Biochemist: The target is an anti-sigma factor family protein from Actinomycetes: MDELACQDLVERVTDYLEGVLGPDETERVNRHLAGCDGCTAYVDQVRATVRASASLPPEVPSAQAEARLLDIYRTWAAERQGR

The starting antibody Fv, numbered sequentially along each chain, is: VH: EVQLQQSGPELVKPGASVKMSCKASGYTFTSFLMHWVKQKPGQGLEWIGYIRTSSGSTKYNEKFKGKATLTSDKSSSTAYMELSSLTSEDSAVYYCARLQGDNYWGQGTLVTVSA VL: DIVMTQSPATLSVTPGDRVSLSCRASQSVANNLHWYRQKSHESPRLLIKYVSTLVSGIPSRFSGSGSGSDFTLSINSVEPEDVGVYYCQNDFLFIATFGSGTKLEIK

The predicted pose of the binder on its target:
């Protein structure tokens, strides 16, 4: 059984959400998420932000979406590392 | 070997509550969610919710908020579901299931609500 | 809240037929899409996980395909033992939702 660390999850979140991971890697991510409320919340927040950004016209500044994603990451990282 | 052993059938009166159990064995209980699923006779599968056994946090199908309460006990590797204010619409088989990775289902608990 | 729509509701076939069962999600579920068969008086049994991965012990006549929000379960030569109700199910971020099912019958 090959378990992911929290940092390994962050590296895979985009591919996970796009459905491009293979079935074994998807299962490894899901196993990590099942044991980690904070990581599950992180992935859900990234998904919601990406979906909202994809609905906008191309002229809408992406800086706001990038700032939101960075804030999501910083909040997650602080909860994991600031212990 | 993974096993999910559910408590036995329940015959209850309208307005009462019932609490059923699902004892897990053969895997690390806190590494997986426990899901609960309802199936009325001759009907489809209806997701009730899950409990994250590592933390006790829960997520419910909106339809079952206020009806079902999910809890678990790490020390006995057992998940519980309580159904309240029972009506005939609650008569069903209730499954616990580990739906992540290799898929495992309990044998089901039959609840019959009868005056 | 993701709605899973299955079609047809009932499918009556002759042994040896190739069949396809459709499942559509109201939103993308990525590859978190699974297929079950439930025979009378039994717990559901997983057939296909993650769209197309055949579960160990399931006959190779079963296959799955699709992506995003549109998915298909295929049986390339139906056998009498395949009678039952077939459900698609997503569990994206662990919010599980089942389709209404397709009942497979032998003529």
């Amino acid at each position: 059984m090959d378990e992911l660390a929290c940092q390994d999850l962050v590296e895979r979140v985009t591919d996970y959400l796009e459905g491009v991971l293979g079935p074994d890697e998807t299962e490894r991510v899901n196993r990590h998420l099942a044991g980690c409320d904070g990581c599950t919340a992180y992935v859900d927040q990234v998904r919601a932000t990406v979906r909202a950004s994809a609905s906008l016209p191309p002229e809408v500044p992406s800086a706001q979406a990038e700032a939101r994603l960075l804030d999501i990451y910083r909040t997650w990282a602080a909860e994991r590392q600031g212990r | 070997e993974v096993q999910l052993q559910q408590s036995g059938p329940e015959l209850v009166k309208p307005g009462a509550s019932v609490k059923m159990s699902c004892k897990a064995s053969g895997y690390t209980f806190t590494s997986f969610l426990m899901h609960w699923v309802k199936q009325k006779p001759g009907q489809g599968l209806e997701w009730i919710g899950y409990i994250r056994t590592s933390s006790g946090s829960t997520k419910y199908n909106e339809k079952f908020k206020g009806k079902a309460t999910l809890t678990s006990d790490k020390s006995s590797s057992t998940a519980y579901m309580e159904l309240s204010s029972l009506t005939s619409e609650d008569s069903a088989v209730y499954y616990c299931a580990r739906l992540q990775g290799d898929n495992y289902w309990g044998q089901g608990t039959l609840v019959t609500v009868s005056a | 809240d993701i709605v899973m729509t299955q079609s047809p509701a009932t499918l009556s076939v002759t042994p040896g037929d190739r069949v396809s069962l459709s499942c559509r999600a109201s939103q993308s579920v990525a590859n978190n899409l699974h297929w079950y068969r439930q025979k009378s008086h039994e717990s559901p049994r997983l057939l296909i996980k993650y769209v197309s991965t055949l579960v160990s012990g399931i006959p190779s006549r079963f296959s799955g395909s699709g992506s995003g929000s549109d998915f298909t379960l295929s049986i390339n030569s139906v056998e009498p033992e395949d009678v039952g109700v077939y459900y698609c199910q997503n569990d994206f971020l662990f919010i599980a939702t089942f389709g209404s099912g397709t009942k497979l019958e032998i003529k």

Structural biologist: Every structure and binding effect we discuss is predicted, not measured.

Biochemist: Round one pairs VH L33E in CDR-H1 with VH R52N in CDR-H2. Both original residues rest on target A34; the arginine also salt-bridges target D37 and hydrogen-bonds target T40 and the L33 and A34 backbone. Does this variant enhance binding?

Structural biologist: No, it reduces predicted binding. The glutamate bridges to target R31, but the asparagine only grazes target G35, and VH S55 and S57 lose their bonds to target D37. Losing this network probably outweighs the new bridge.

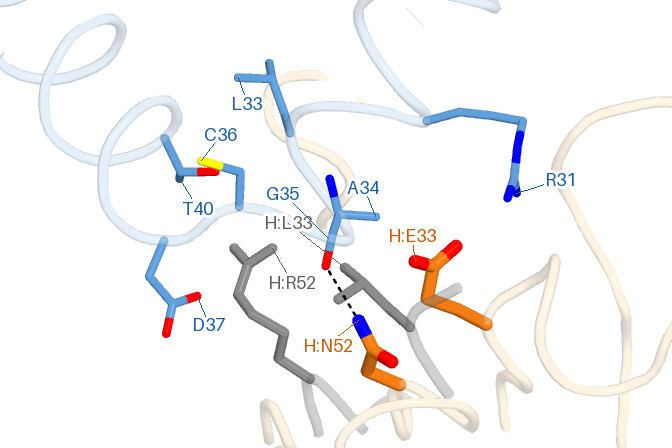
VH R52N and L33E, old side chains gray and new orange, with target R31, A34 and D37 in blue. Here and below, any dashes link polar atoms that lie close in one sampled model; only those that persist from model to model count as bonds in the text.

Biochemist: Next come VL L93I and F94Y in CDR-L3. The leucine contacts target V43 and D44, the phenylalanine target N30, L33 and A34. Is this a better binder than the parent sequence?

Structural biologist: No, they're predicted to be on par. Isoleucine meets target D44 and R47, while tyrosine trades target A34 for a hydrogen bond to the target N30 backbone. Both seem conservative enough to fit.

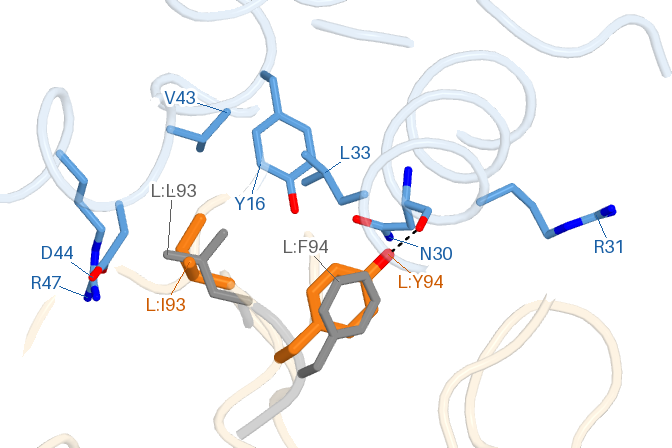
VL F94Y and L93I with target N30, L33, D44 and R47.

Biochemist: VH R52I replaces the arginine bridging target D37. VL Y50E replaces a CDR-L2 ring that lies against target P23, T26 and E27 and hydrogen-bonds target N30. Harmful or helpful?

Structural biologist: Very harmful, by prediction. The variant cannot be placed reliably, so its contacts are unknown. Plausibly, it loses two anchors while bringing negative charge near target E27.

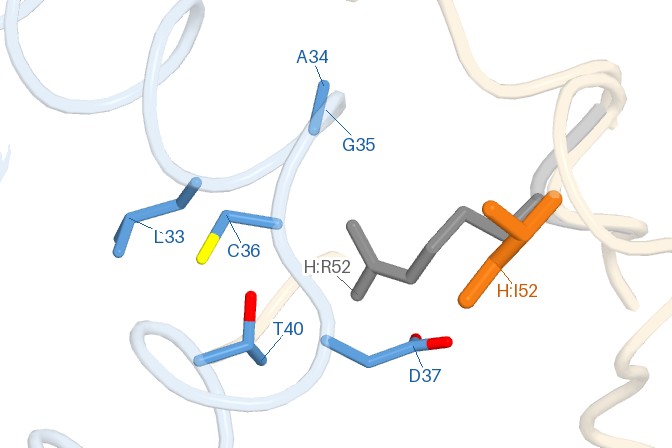
VH R52I overlaid on the parent sequence's pose, with target A34, D37 and T40.

Biochemist: VH S31 in CDR-H1 skims target R31 and A34, and VL L93 sits against target V43 and D44. Should I prioritize VH S31E with VL L93H?

Structural biologist: No, predicted binding falls. Glutamate salt-bridges target R31, and histidine hydrogen-bonds target D44 and reaches target R47. Those gains don't explain the decline, though stripping water from polar groups may be costly.

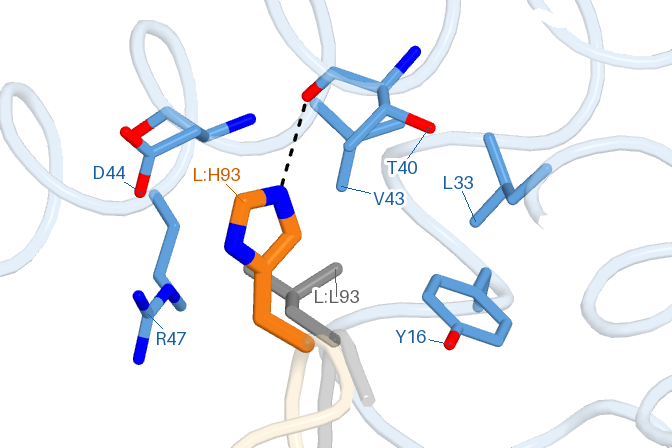
VL L93H with target V43, D44 and R47.

Biochemist: VH L33I alters the contact with target A34, and VL L93D that with target V43 and D44. Would they raise or lower binding?

Structural biologist: Lower it, the predictions suggest. Isoleucine keeps target A34. Aspartate bridges to target R47 but leaves target V43 and sits near target D44, where repulsion is a likely penalty.

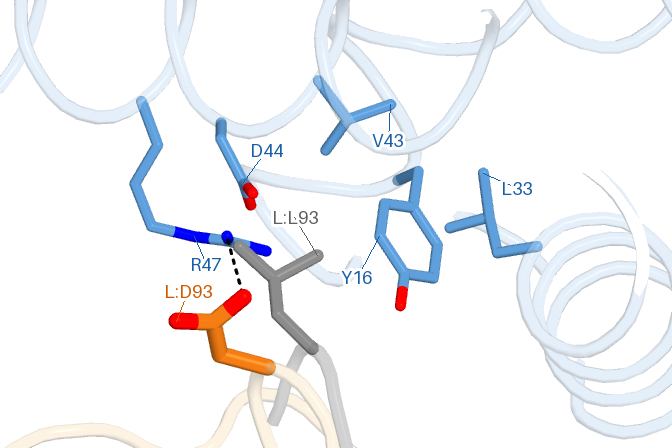
VL L93D with target V43, D44 and R47.

Biochemist: VH S54L changes a CDR-H2 serine brushing target A34 and G35; VL K49G removes a framework salt bridge to target E27. Stronger or weaker?

Structural biologist: Neither; modelled binding is equivalent. Both new residues lack persistent contacts, but VL Y50 gains a hydrogen bond to target E27, perhaps compensating.

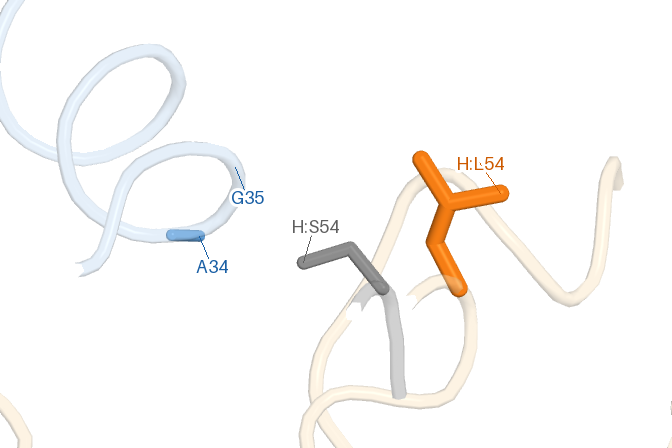
VH S54L with target A34 and G35.

Biochemist: Now VH S31F and VL A30I. The serine lightly touches target R31 and A34, the CDR-L1 alanine target Y16, L17 and G19. Do they enhance binding?

Structural biologist: No, predicted binding is essentially unaltered. Isoleucine settles against target L17, while phenylalanine merely skims target A34. These positions may be too peripheral for bulk to help.

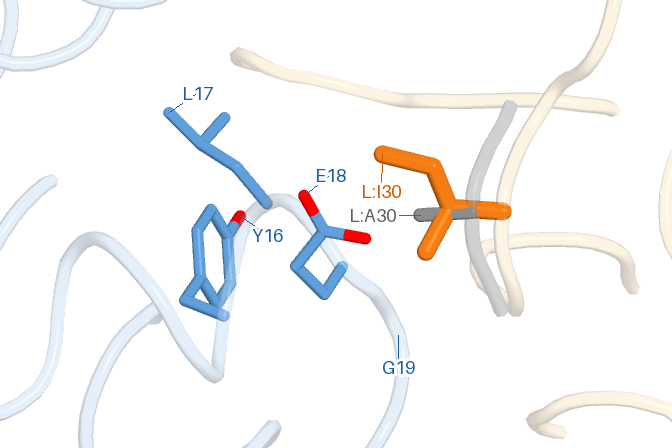
VL A30I with target Y16, L17 and G19.

Biochemist: VH F32 in CDR-H1 leans on target R31, and VH G101 in CDR-H3 grazes target E27. Do VH F32W and G101R make a better binder?

Structural biologist: No, the predictions put it level with the parent sequence. Tryptophan keeps target R31. Arginine reaches target M1 and E27, but repulsion from target R31 may cancel any benefit.

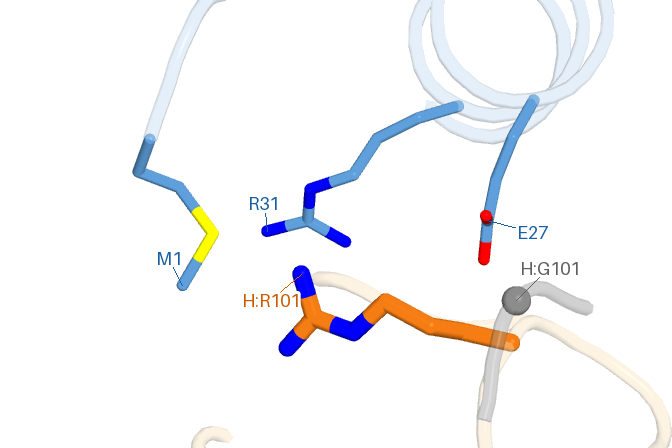
VH G101R with target M1, E27 and R31.

Biochemist: VH G101R again replaces the glycine near target E27, now with VL L93F at the target V43 and D44 contact. Harmful or helpful?

Structural biologist: Harmful, as modelled. Phenylalanine adds target L17 and R47. Arginine presses against target E27 and R31, and VH F32 loses the latter. Either an oversized ring or charge repulsion could be responsible.

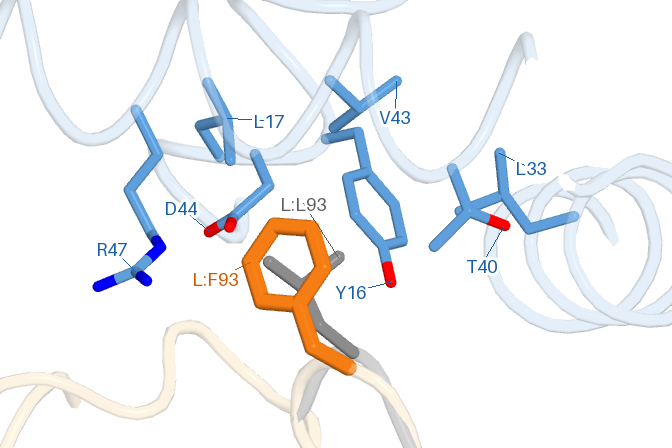
VL L93F with target L17, V43, D44 and R47.

Biochemist: VH S54 hardly reaches target A34 and G35, while VL N32 in CDR-L1 hydrogen-bonds target N30. Should I prioritize VH S54K with VL N32Q?

Structural biologist: Yes, predicted binding rises, and this becomes the parent sequence. Glutamine keeps target N30 and both touches and hydrogen-bonds target Y16; lysine only brushes target G35. Longer reach may help, as may positive charge in the vicinity of target D37, but neither mutation is isolated.

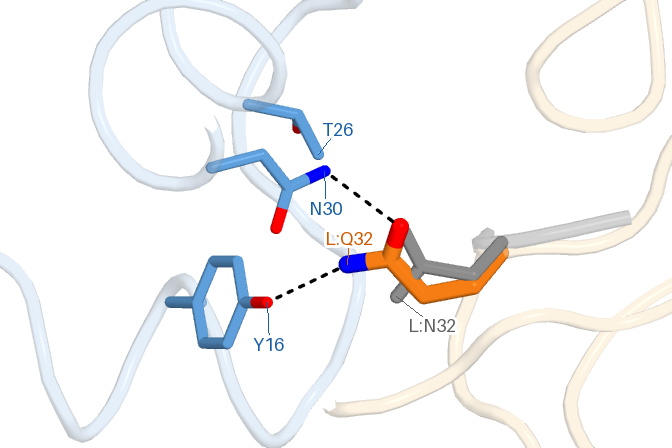
VL N32Q with target Y16, T26 and N30.

Biochemist: VH F32R replaces the ring on target R31, and VL L93I the leucine on target V43 and D44. Would they raise or lower binding relative to the new parent sequence?

Structural biologist: Neither; it is expected to stay similar. Arginine still lies against target R31, where packing may offset the like charges. Isoleucine keeps leucine's partners and adds target R47.

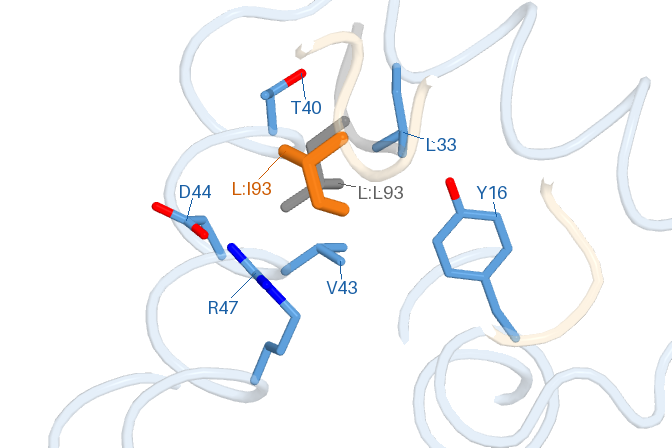
VL L93I with target V43, D44 and R47.

Biochemist: VH S57G removes a CDR-H2 hydrogen bond to target D37, and VL Q32F removes those to target Y16 and N30. Stronger or weaker?

Structural biologist: Neither, in the predictions. Glycine makes no lasting contact, while phenylalanine stays against target Y16. VL N31 exchanges its bonds to target L21 and T26 for one to the target G19 backbone, so packing and rearrangement may compensate.

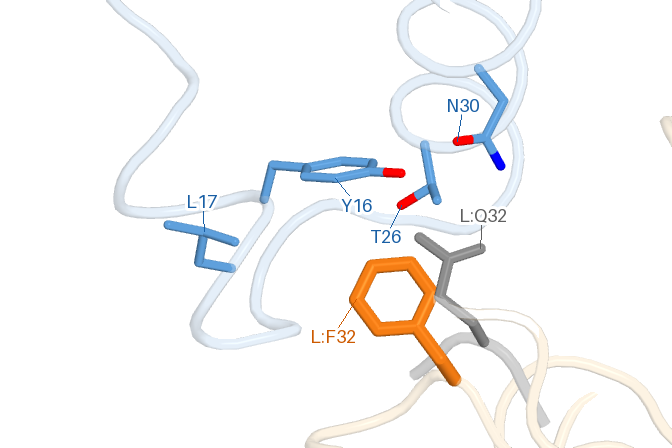
VL Q32F with target Y16, T26 and N30.

Biochemist: VL S28 in CDR-L1 just reaches target R47, and VL L93 rests on target V43 and D44. Do VL S28R and L93I deserve priority?

Structural biologist: Not particularly; computed binding is about unchanged. Arginine finds no stable partner, and isoleucine retains target D44, apparently an adequate substitute.

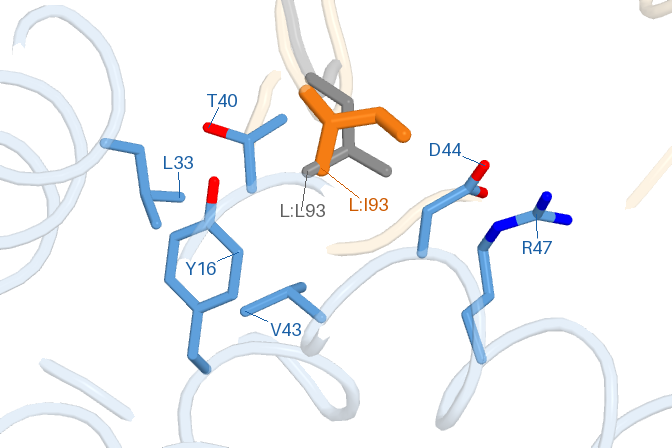
VL L93I with target T40, V43 and D44.

Biochemist: VH Q100 in CDR-H3 skims target E27, N30 and A34; VL F92 in CDR-L3 contacts target Y16, L17 and R47. Do VH Q100L and VL F92L give a better binder?

Structural biologist: Yes, it's predicted to be better, and both join the parent sequence. VH L100 nestles against target N30 and R31, while VL L92 keeps only target Y16. The new VH packing is a plausible cause, though either mutation could contribute.

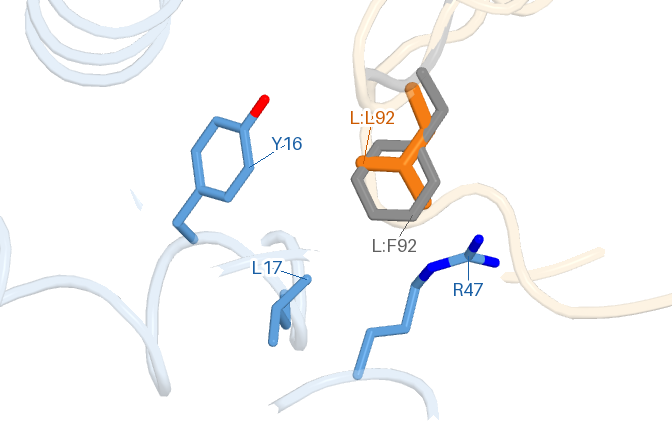
VL F92L with target Y16, L17 and R47.

Biochemist: VL Q32N shortens the glutamine bonded to target Y16 and N30, and VL V51I changes a CDR-L2 residue without regular target contact. Harmful or helpful?

Structural biologist: Neither, as predicted. Asparagine makes both hydrogen bonds without packing against target Y16, and isoleucine remains uninvolved. Glutamine's extra length therefore seems dispensable here.

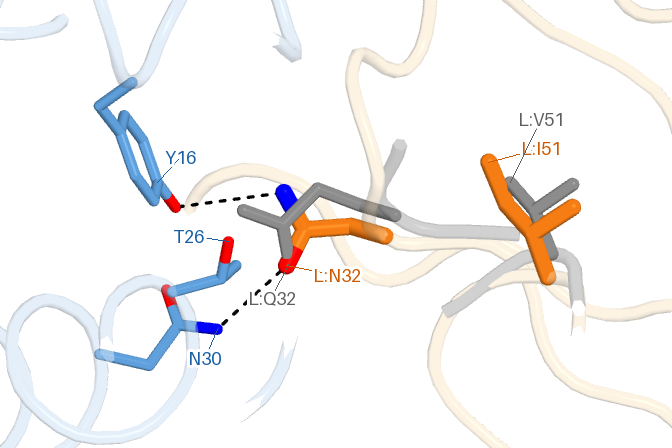
VL Q32N and V51I with target Y16, T26 and N30.

Biochemist: Which design is best overall?

Structural biologist: The one carrying VH S54K and Q100L with VL N32Q and F92L. It is predicted to bind far better than the start, with moderate confidence in its interface: VH: EVQLQQSGPELVKPGASVKMSCKASGYTFTSFLMHWVKQKPGQGLEWIGYIRTKSGSTKYNEKFKGKATLTSDKSSSTAYMELSSLTSEDSAVYYCARLLGDNYWGQGTLVTVSA VL: DIVMTQSPATLSVTPGDRVSLSCRASQSVANQLHWYRQKSHESPRLLIKYVSTLVSGIPSRFSGSGSGSDFTLSINSVEPEDVGVYYCQNDLLFIATFGSGTKLEIK

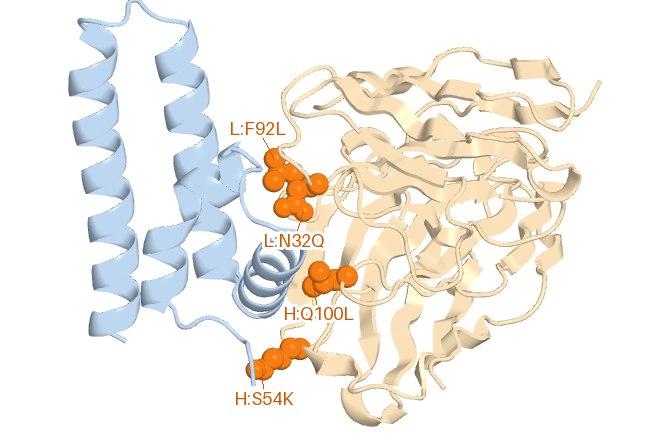
The final complex, target pale blue and binder pale orange, with mutated side chains as orange spheres.

Biochemist: What does this target want from a binder?

Structural biologist: The predictions favor arginine at VH 52 for target D37, T40 and the nearby backbone, and tyrosine at VL 50 along target P23, T26, E27 and N30. They favor nonpolar packing on the target helix from N30 to A34, supplied by VH F32, VH L100 and VL F94. Target Y16 accepts leucine at VL 92 and an amide or phenylalanine at VL 32.

At VL 93, they favor leucine or isoleucine; variants with histidine, aspartate or phenylalanine all fare worse. Because mutations come in pairs, individual preferences remain inferences. The predictions argue against replacing VH R52, especially together with VL Y50, and against counting on new salt bridges to target R31 or R47.